# Reading a Binder Interface on a Babesia P25-alpha Family Protein

## The surface the binder covers

The target is a P25-alpha family protein from Babesia, and the sequence used may be one domain of it.

Target sequence: MASSELHQIYQHYINKSTGQLEGRMFVKIFKQANLLDQKLNTNDLDIIFVKHRTKGSRTMDFSGFEKAIQAAAVALGIDYQEIVERVLKAGAPVYAGTETLPVRFYDDKNSYTGVHAHGGPSVK

The binder covers a surface with three characters. I47 and V50, on a target helix, offer a greasy patch. Around it lie positive residues: K51 on the helix, and R53, K55 and R58 in the loop that follows. At the other end sit N43 and D44, one polar and one negative.

The binder is a 67-residue miniprotein, and its starting version is the first template.

Starting binder sequence: SLDDLSDEEESRMMDEFLRLYKKWRRLKAEGKTGEEEFKRARRRLRRMLKRYFPSDQSYGILEELSQ

The two are predicted to dock like this:
Amino acid sequence: MASSELHQIYQHYINKSTGQLEGRMFVKIFKQANLLDQKLNTNDLDIIFVKHRTKGSRTMDFSGFEKAIQAAAVALGIDYQEIVERVLKAGAPVYAGTETLPVRFYDDKNSYTGVHAHGGPSVK
Amino acid sequence: SLDDLSDEEESRMMDEFLRLYKKWRRLKAEGKTGEEEFKRARRRLRRMLKRYFPSDQSYGILEELSQ
């Protein structure tokens, strides 16, 4: 069962300010896993997100995320384990300007490389 | 807003919305944009979006419906 590993991915994608998954980051999970196609586009994901969001909020808790992943699997015609494996393989979020970097895990910040855009700070 | 519906009502509404959206997309792909069924589906989808969806989560669908 990959539920614990999936929870770790969820934790990497949440917005720290809200403590839950936002719609933009939910879509990013699928973009990064290369799961978008004719059967599952961003509009489909928006619908799935709204259906499974935490009631009264614009965010999704982990239970809703699991249900949303299952709904996406049905739309793609693959089973739950397969879609979860694809999401896990894609790993933690990769942001614009870092797409050539290795898959990050547990908040492996590239702030050092960002600061070193000019060959790194000579300052200590 | 969906938040005003019971859980059962919300589930039925979202399932109906998804079914209608897939129907509308199929009709569009088949070139049936002049048919009444297509126009009714689009009109109902827009009404459901305005009534139930947060505006920031409906923009892409509304844009697609206007094509």

Its first helix lays M14, F17, L18 and Y21 against I47, with M14 also reaching V50 and K51. On the same helix, D7 and E10 form salt bridges with K55, D15 with K51, and K22 and R25 with D44. The third helix brings D56 to R58, Q57 to V50, and I61 to N43 and I47. In the leading loop, D3 pairs with R53.

Structures and effects on binding alike are computed here; nothing has been measured. Each trial changes the current template, and a replacement is carried forward only if it ranks higher.

## The leading loop, near R53 and K55

Trial 1. Position 2 lies in the loop before the first helix. What happens to binding with L2F, which trades a branched aliphatic side chain for an aromatic ring?

Prediction: the effect is strongly positive, and F2 joins the template. L2 makes only marginal contact with the target's V50 and R53, whereas F2 rests firmly against R53. Nearby, binder F53 gains contact with I47 and Q57 with D46. The change has costs: D3 loses its salt bridge with R53 and its hydrogen bond to the backbone of G56, and K22 loses its salt bridge with D44. A likely reason for the gain is that the larger ring covers more of the target than leucine can.

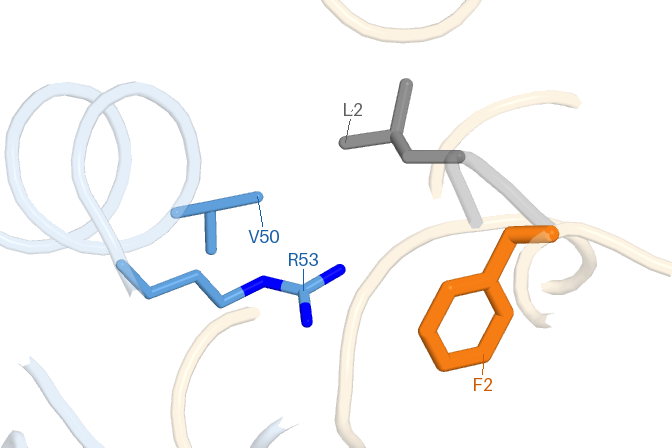
Close-up of L2F with the target's V50 and R53; the old side chain is gray, the new one orange and the target's residues blue. These views use one predicted model apiece and draw its polar contacts as dashes; the description keeps to bonds found in a majority of the models.

Trial 2. Position 6 is in the same loop, just ahead of the first helix. Does S6W, a small polar side chain replaced by a large aromatic one, help or hurt?

Prediction: this replacement is expected to reduce affinity greatly, so S6 stays. Despite its size, W6 touches K55 no more than marginally, as S6 does. Elsewhere, Y21 gains contact with N43 and K22 regains its salt bridge with D44, but F2 leaves R53 and Q57 leaves D46. Perhaps the bulky ring disturbs its surroundings without finding a target surface of its own.

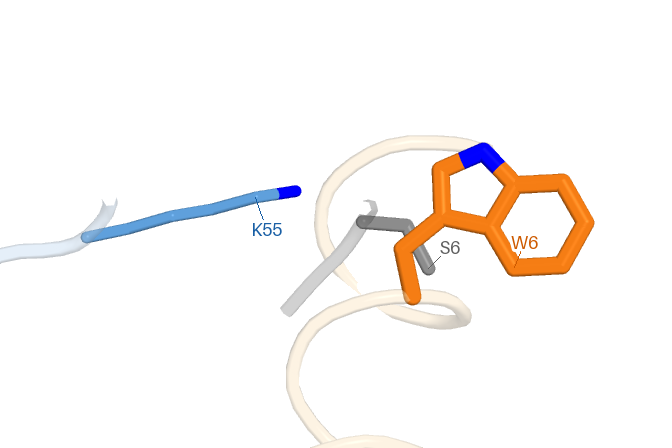
Close-up of S6W with the target's K55.

## The third helix, from V50 to N43

Trial 3. Position 57 is near the start of the third helix. How does Q57K, which adds a positive charge, compare with the template?

Prediction: Q57K ranks lower, and Q57 is kept. In the template, Q57 lies against D46, F49 and V50. K57 keeps all three neighbors, adds G23 and forms a salt bridge with D46. On contacts alone this looks like an improvement, so the contacts do not explain the result. It is a useful warning that one more salt bridge need not mean better predicted binding.

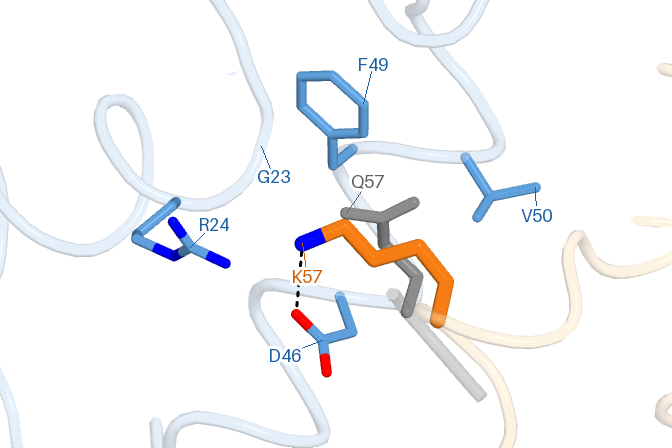
Close-up of Q57K with the target's G23, R24, D46, F49 and V50.

Trial 4. Position 61 is one helical turn further along. What does I61M do, exchanging a branched hydrophobic side chain for a longer, unbranched one?

Prediction: the complex is strongly destabilized, and I61 remains. I61 packs against N43 and I47, while its backbone hydrogen-bonds to N43. M61 still meets both target residues, but the backbone hydrogen bond is gone. Methionine is as greasy as the site could ask for, so its different shape may be what shifts the helix out of place.

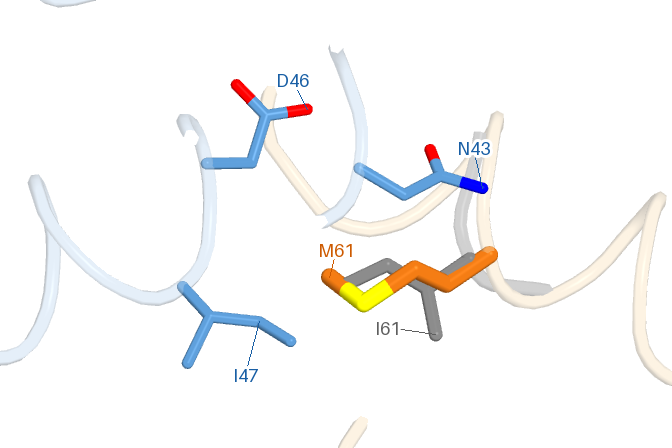
Close-up of I61M with the target's N43, D46 and I47.

Trial 5. At the same position, what is the effect of I61S, which is both smaller and polar?

Prediction: the effect is strongly negative, and the template is unchanged. With S61 the model does not settle on a trustworthy placement of the binder, so no new contacts can be read. What is at stake is the template's packing on N43 and I47. Serine is probably too small and too polar to replace isoleucine against I47.

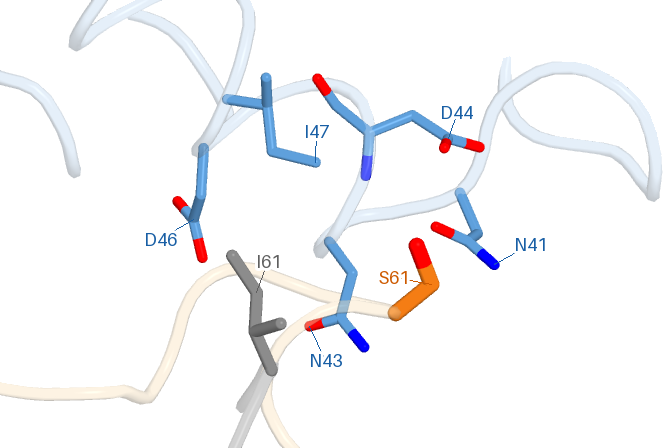
Close-up of I61S, the variant laid onto the earlier design's pose, with the target's N41, N43, D44, D46 and I47.

Trial 6. Back at position 57, what follows from Q57E, which is close to glutamine in size but negatively charged?

Prediction: Q57E ranks far lower than the template, which keeps Q57. Again the modelled complex has no reliable arrangement, so the new side chain's contacts are unknown. The glutamine it replaces sits against D46, F49 and V50. One plausible reason is repulsion, since a negative side chain would be placed beside the negative D46.

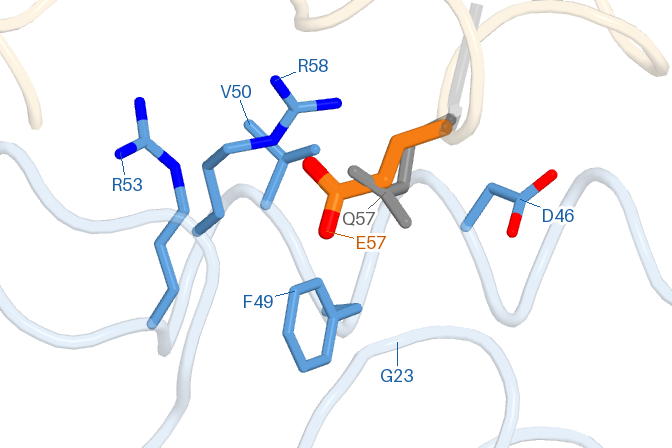
Close-up of Q57E, the variant laid onto the earlier design's pose, with the target's G23, D46, F49, V50, R53 and R58.

## Around V50, from loop to helix

Trial 7. Position 2 now holds phenylalanine. Does F2M, hydrophobic but not aromatic, change the ranking?

Prediction: there is next to no effect on affinity, and F2 stays in the template. F2 rests on R53, while M2 turns up against V50 instead. The two side chains find different neighbors yet come out level. This suggests that a long or large hydrophobic group is enough here and that an aromatic ring is not essential.

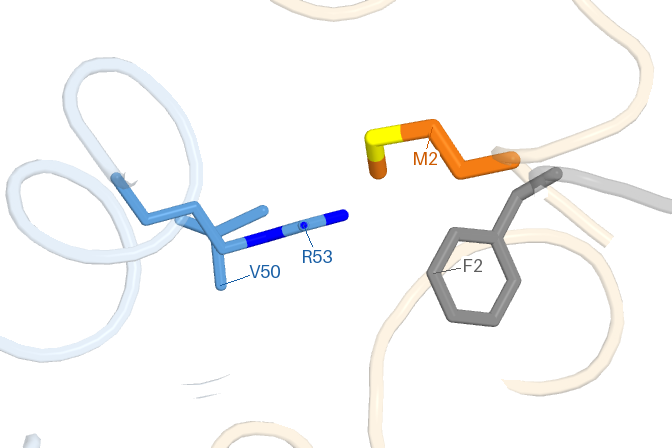
Close-up of F2M with the target's V50 and R53.

Trial 8. Position 14 is in the first helix. What does M14A do, cutting a long hydrophobic side chain back to a single methyl group?

Prediction: M14A is expected to reduce affinity sharply, so M14 is retained. M14 spans I47, V50 and K51; A14 keeps only K51. K22 gains a salt bridge with D44, while Q57 loses its contact with D46. The simplest inference is that alanine is too short to cover the greasy patch, and the extra salt bridge does not make up for that.

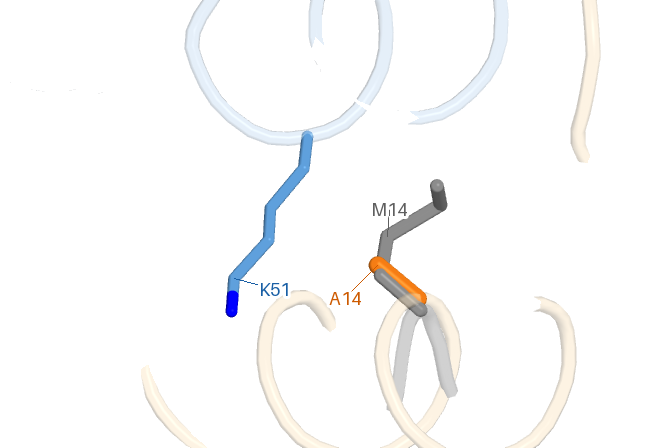
Close-up of M14A, the old binder laid onto the new pose, with the target's K51.

Trial 9. Position 57 is tested once more. How does Q57T fare, with a shorter side chain that is still uncharged and polar?

Prediction: the effect is negative, and Q57 holds its place. Of the template's contacts with D46, F49 and V50, T57 keeps only V50. D3 moves against G56, and F53 loses I47. Threonine's shorter reach probably accounts for at least part of the loss.

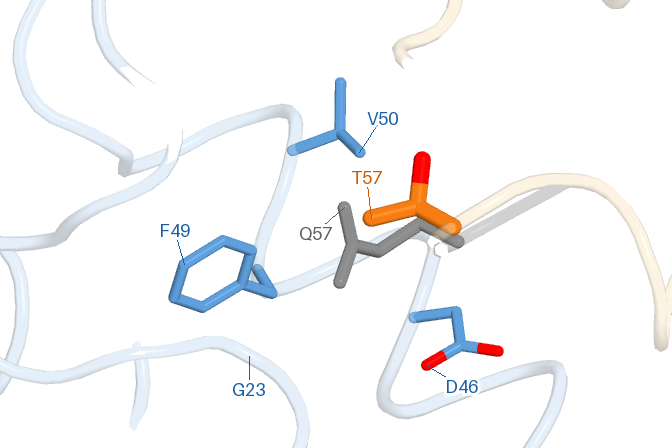
Close-up of Q57T with the target's G23, D46, F49 and V50.

Trial 10. Position 3 is in the leading loop. What happens with D3T, which removes a negative charge?

Prediction: the ranking hardly moves, and D3 stays. In the current template D3 no longer pairs with R53 and only grazes G56; T3 has no lasting contact with the target. With so little contact to lose, a neutral result is unsurprising.

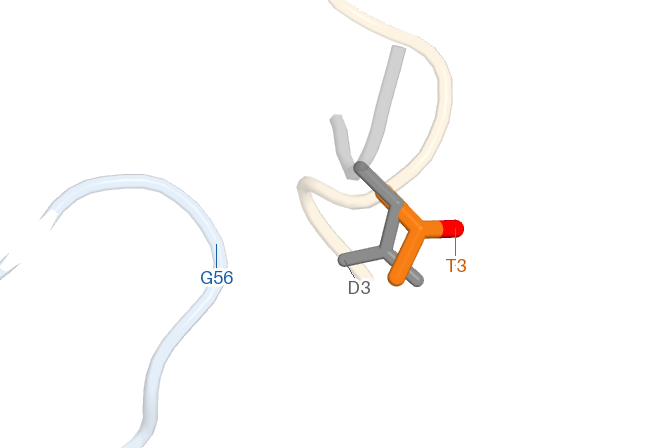
Close-up of D3T with the target's G56.

## Around N43, D44 and I47

Trial 11. Position 61 returns. Can I61T, branched like isoleucine but shorter and partly polar, take its place?

Prediction: I61T strongly destabilizes the modelled complex, and I61 remains. As with serine, the binder has no dependable placement, so T61's contacts cannot be described. The template's I61 has its backbone hydrogen bond to N43 and its packing on N43 and I47. Threonine keeps a branch but adds polarity, which probably suits the greasy I47 poorly.

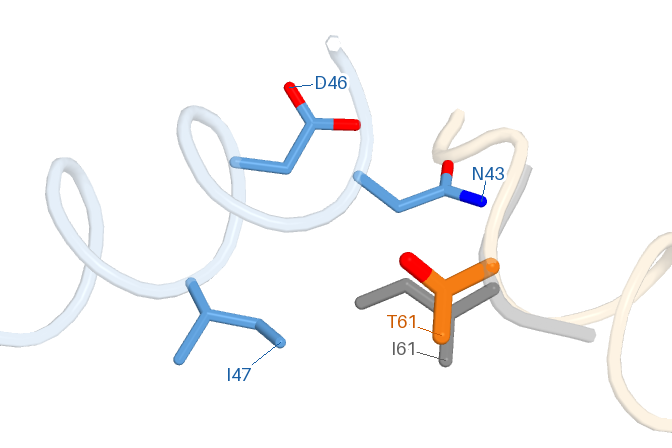
Close-up of I61T with the target's N43, D46 and I47.

Trial 12. Position 18 is in the middle of the first helix. What is the result of L18W, a much larger, aromatic side chain?

Prediction: L18W is expected to enhance affinity, and W18 joins F2 in the template. L18 has only a slight contact with I47 in the current template. W18 spreads across D44, I47, I48 and A75. K22 also gains a salt bridge with D44 and a hydrogen bond to the backbone of K39. The broad ring probably covers greasy surface that leucine leaves open, though the K22 contacts may contribute.

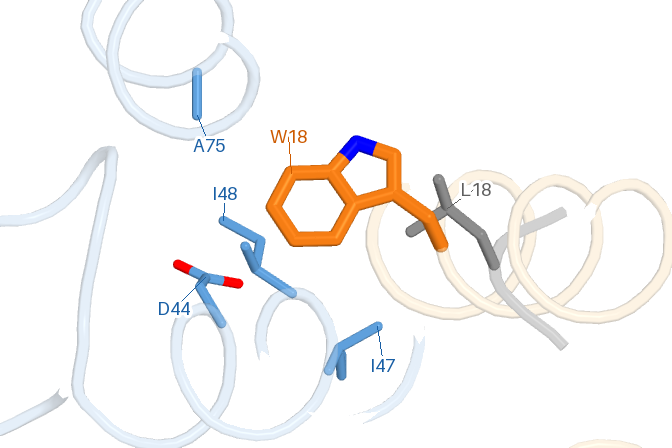
Close-up of L18W with the target's D44, I47, I48 and A75.

Trial 13. Position 59 is on the third helix. Does Y59R, an aromatic side chain replaced by a positive one, matter?

Prediction: Y59R ranks lower, and the template keeps Y59. Neither Y59 nor R59 has a steady contact with the target, so the cause is not a direct one. Elsewhere, E10 gains a salt bridge with R53, while P54 leaves V50 and Q57 leaves D46. Those two losses may reflect a small shift of the binder, but the contacts do not settle the matter.

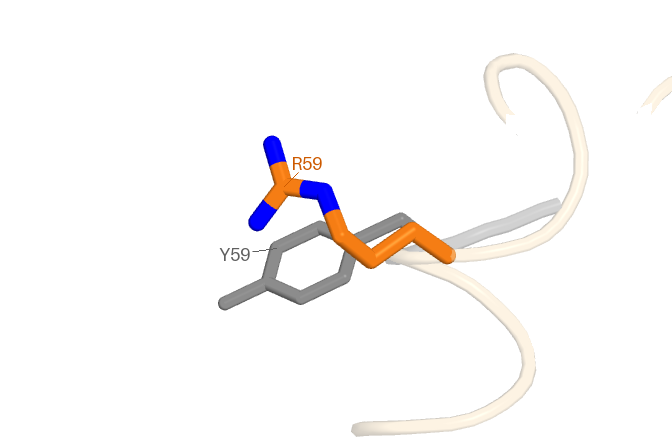
Close-up of Y59R, with no target residue close enough to be drawn.

## The charged rim and the I47 patch

Trial 14. Position 56 opens the third helix. What does D56E do, keeping the negative charge on a slightly longer side chain?

Prediction: the effect is positive, and E56 enters the template beside F2 and W18. Both D56 and E56 form a salt bridge with R58, and K22 loses its hydrogen bond to the backbone of K39. The listed contacts therefore do not account for the gain. Glutamate's extra length may let it meet R58 more comfortably, but that is only a guess.

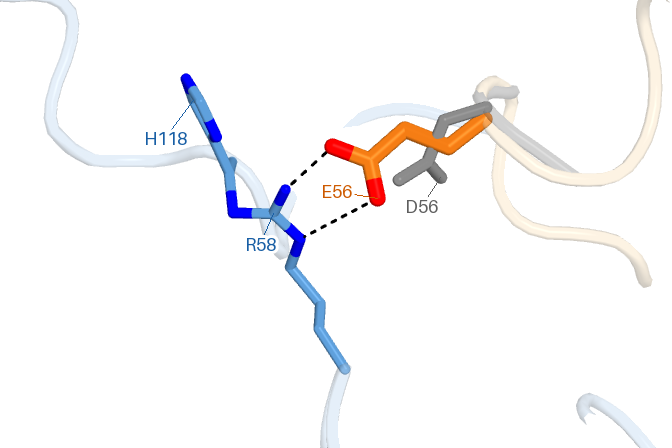
Close-up of D56E, the old binder laid onto the new pose, with the target's R58 and H118.

Trial 15. Position 6 is revisited. With K55 nearby, does the negative charge of S6E make a difference?

Prediction: the outcome is essentially neutral, and S6 is kept. S6 only brushes K55, and E6 has no steady contact with the target at all. L5 also loses the hydrogen bond from its backbone to K55. Opposite charges could attract here, but no salt bridge forms in the model, so the added charge appears to gain nothing.

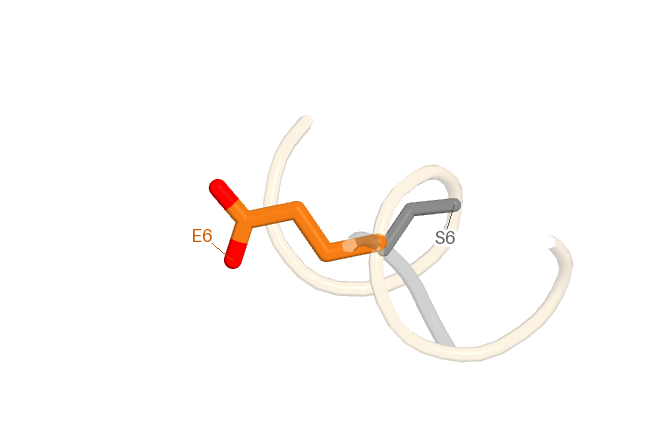
Close-up of S6E, the old binder laid onto the new pose, with no target residue close enough to be drawn.

Trial 16. Position 21 is on the first helix. How does Y21W, one aromatic side chain for a larger one, compare?

Prediction: Y21W ranks level with the template, which keeps Y21. Y21 packs on I47; W21 does too, and adds contact with N43 and a hydrogen bond to D44. E10 gains a salt bridge with R53, while P54 loses its contact with R53. The richer contacts bring no predicted benefit, and nothing in them says why. Either aromatic side chain seems to serve against I47.

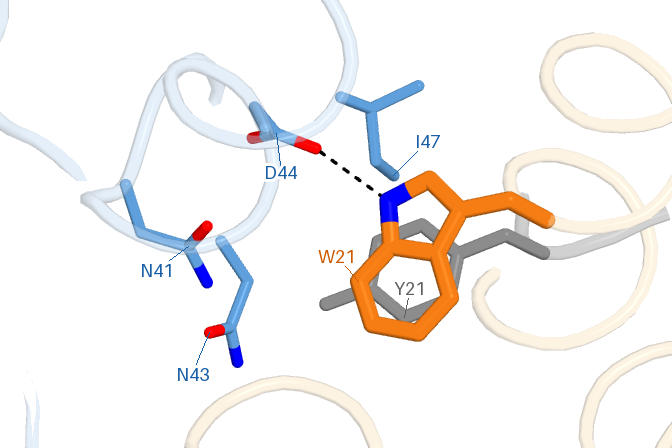
Close-up of Y21W with the target's N41, N43, D44 and I47.

Trial 17. Position 25 lies further along the first helix. What does R25L cost, given that it removes a positive charge?

Prediction: almost nothing changes, and R25 stays. R25 forms a salt bridge with D44, and L25 has no steady contact with the target. Y21 gains a hydrogen bond to N43. Since K22 also pairs with D44 in the template, the salt bridge from position 25 may be partly redundant.

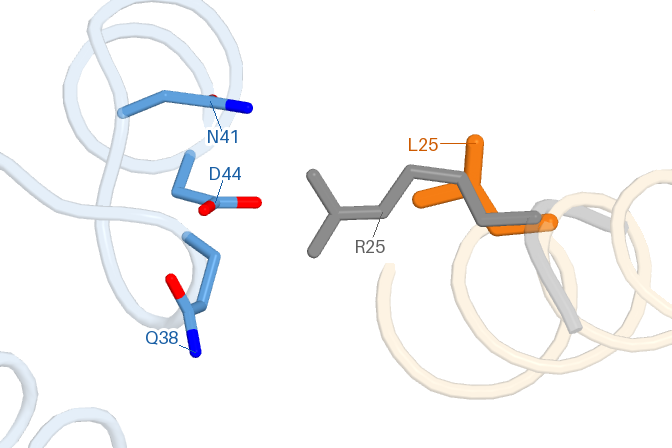
Close-up of R25L with the target's Q38, N41 and D44.

Trial 18. Position 61 is examined a last time. Is I61V, the closest relative of isoleucine tried here, an adequate substitute?

Prediction: I61V is expected to reduce affinity, so I61 stays. V61 still packs on N43 and I47, but the backbone hydrogen bond to N43 disappears. W18 also loses I48 and A75, and K22 loses its salt bridge with D44. Valine is slightly smaller, and that small deficit may loosen the fit around it.

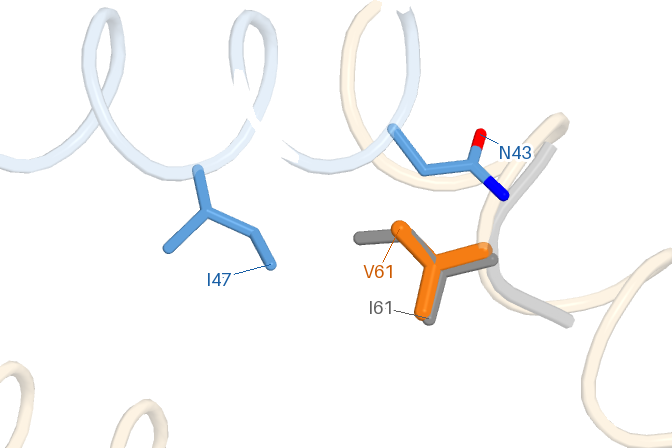
Close-up of I61V with the target's N43 and I47.

The best design overall is therefore the starting binder with L2F, L18W and D56E, and it is predicted to bind far better than the start.

Final binder sequence: SFDDLSDEEESRMMDEFWRLYKKWRRLKAEGKTGEEEFKRARRRLRRMLKRYFPSEQSYGILEELSQ

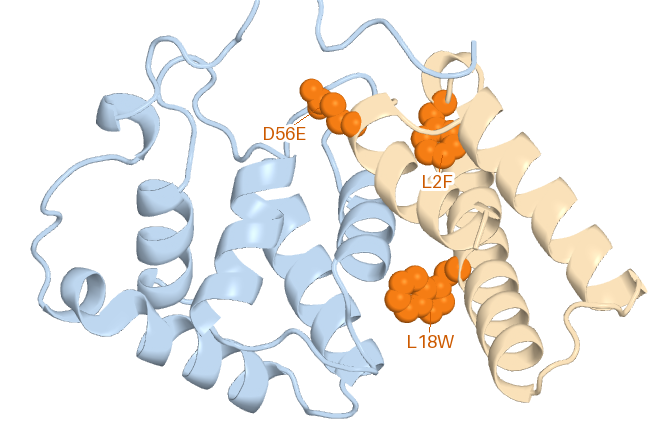
The whole final complex, with the target in pale blue, the binder in pale orange and the side chains that differ from the start as orange spheres.

## What this target wants from a binder

The predictions favor a greasy core set against I47 and V50. Position 14 needs a long hydrophobic side chain, since alanine there is strongly unfavorable. Position 18 favors a broad aromatic one that can span D44, I47, I48 and A75. Position 21 accepts either tyrosine or tryptophan. At position 2, phenylalanine and methionine rank level, and phenylalanine ranks far above leucine, although other contacts shifted with that replacement.

Position 61 is the most exacting. Isoleucine outranks methionine, valine, serine and threonine, so neither greasiness nor branching is enough by itself. In both replacements with a readable pose, methionine and valine, the backbone hydrogen bond to N43 is lost. Position 57 favors glutamine, which is uncharged and long enough to reach D46, F49 and V50. Lysine and threonine rank lower, and glutamate much lower.

On the rim, a negative side chain at position 56 suits R58, with glutamate favored over aspartate. D7 and D15 likewise face K55 and K51 in the final model, though neither was varied. Not every charge matters equally: R25 can lose its salt bridge with D44, and D3 its negative charge, at little predicted cost.

What to avoid is bulk without a surface to cover, as with tryptophan at position 6, where serine and glutamate rank alike. It is also unwise to judge a replacement by its new contacts alone. Q57K gains a salt bridge and ranks lower, while Y59R ranks lower without touching the target at all.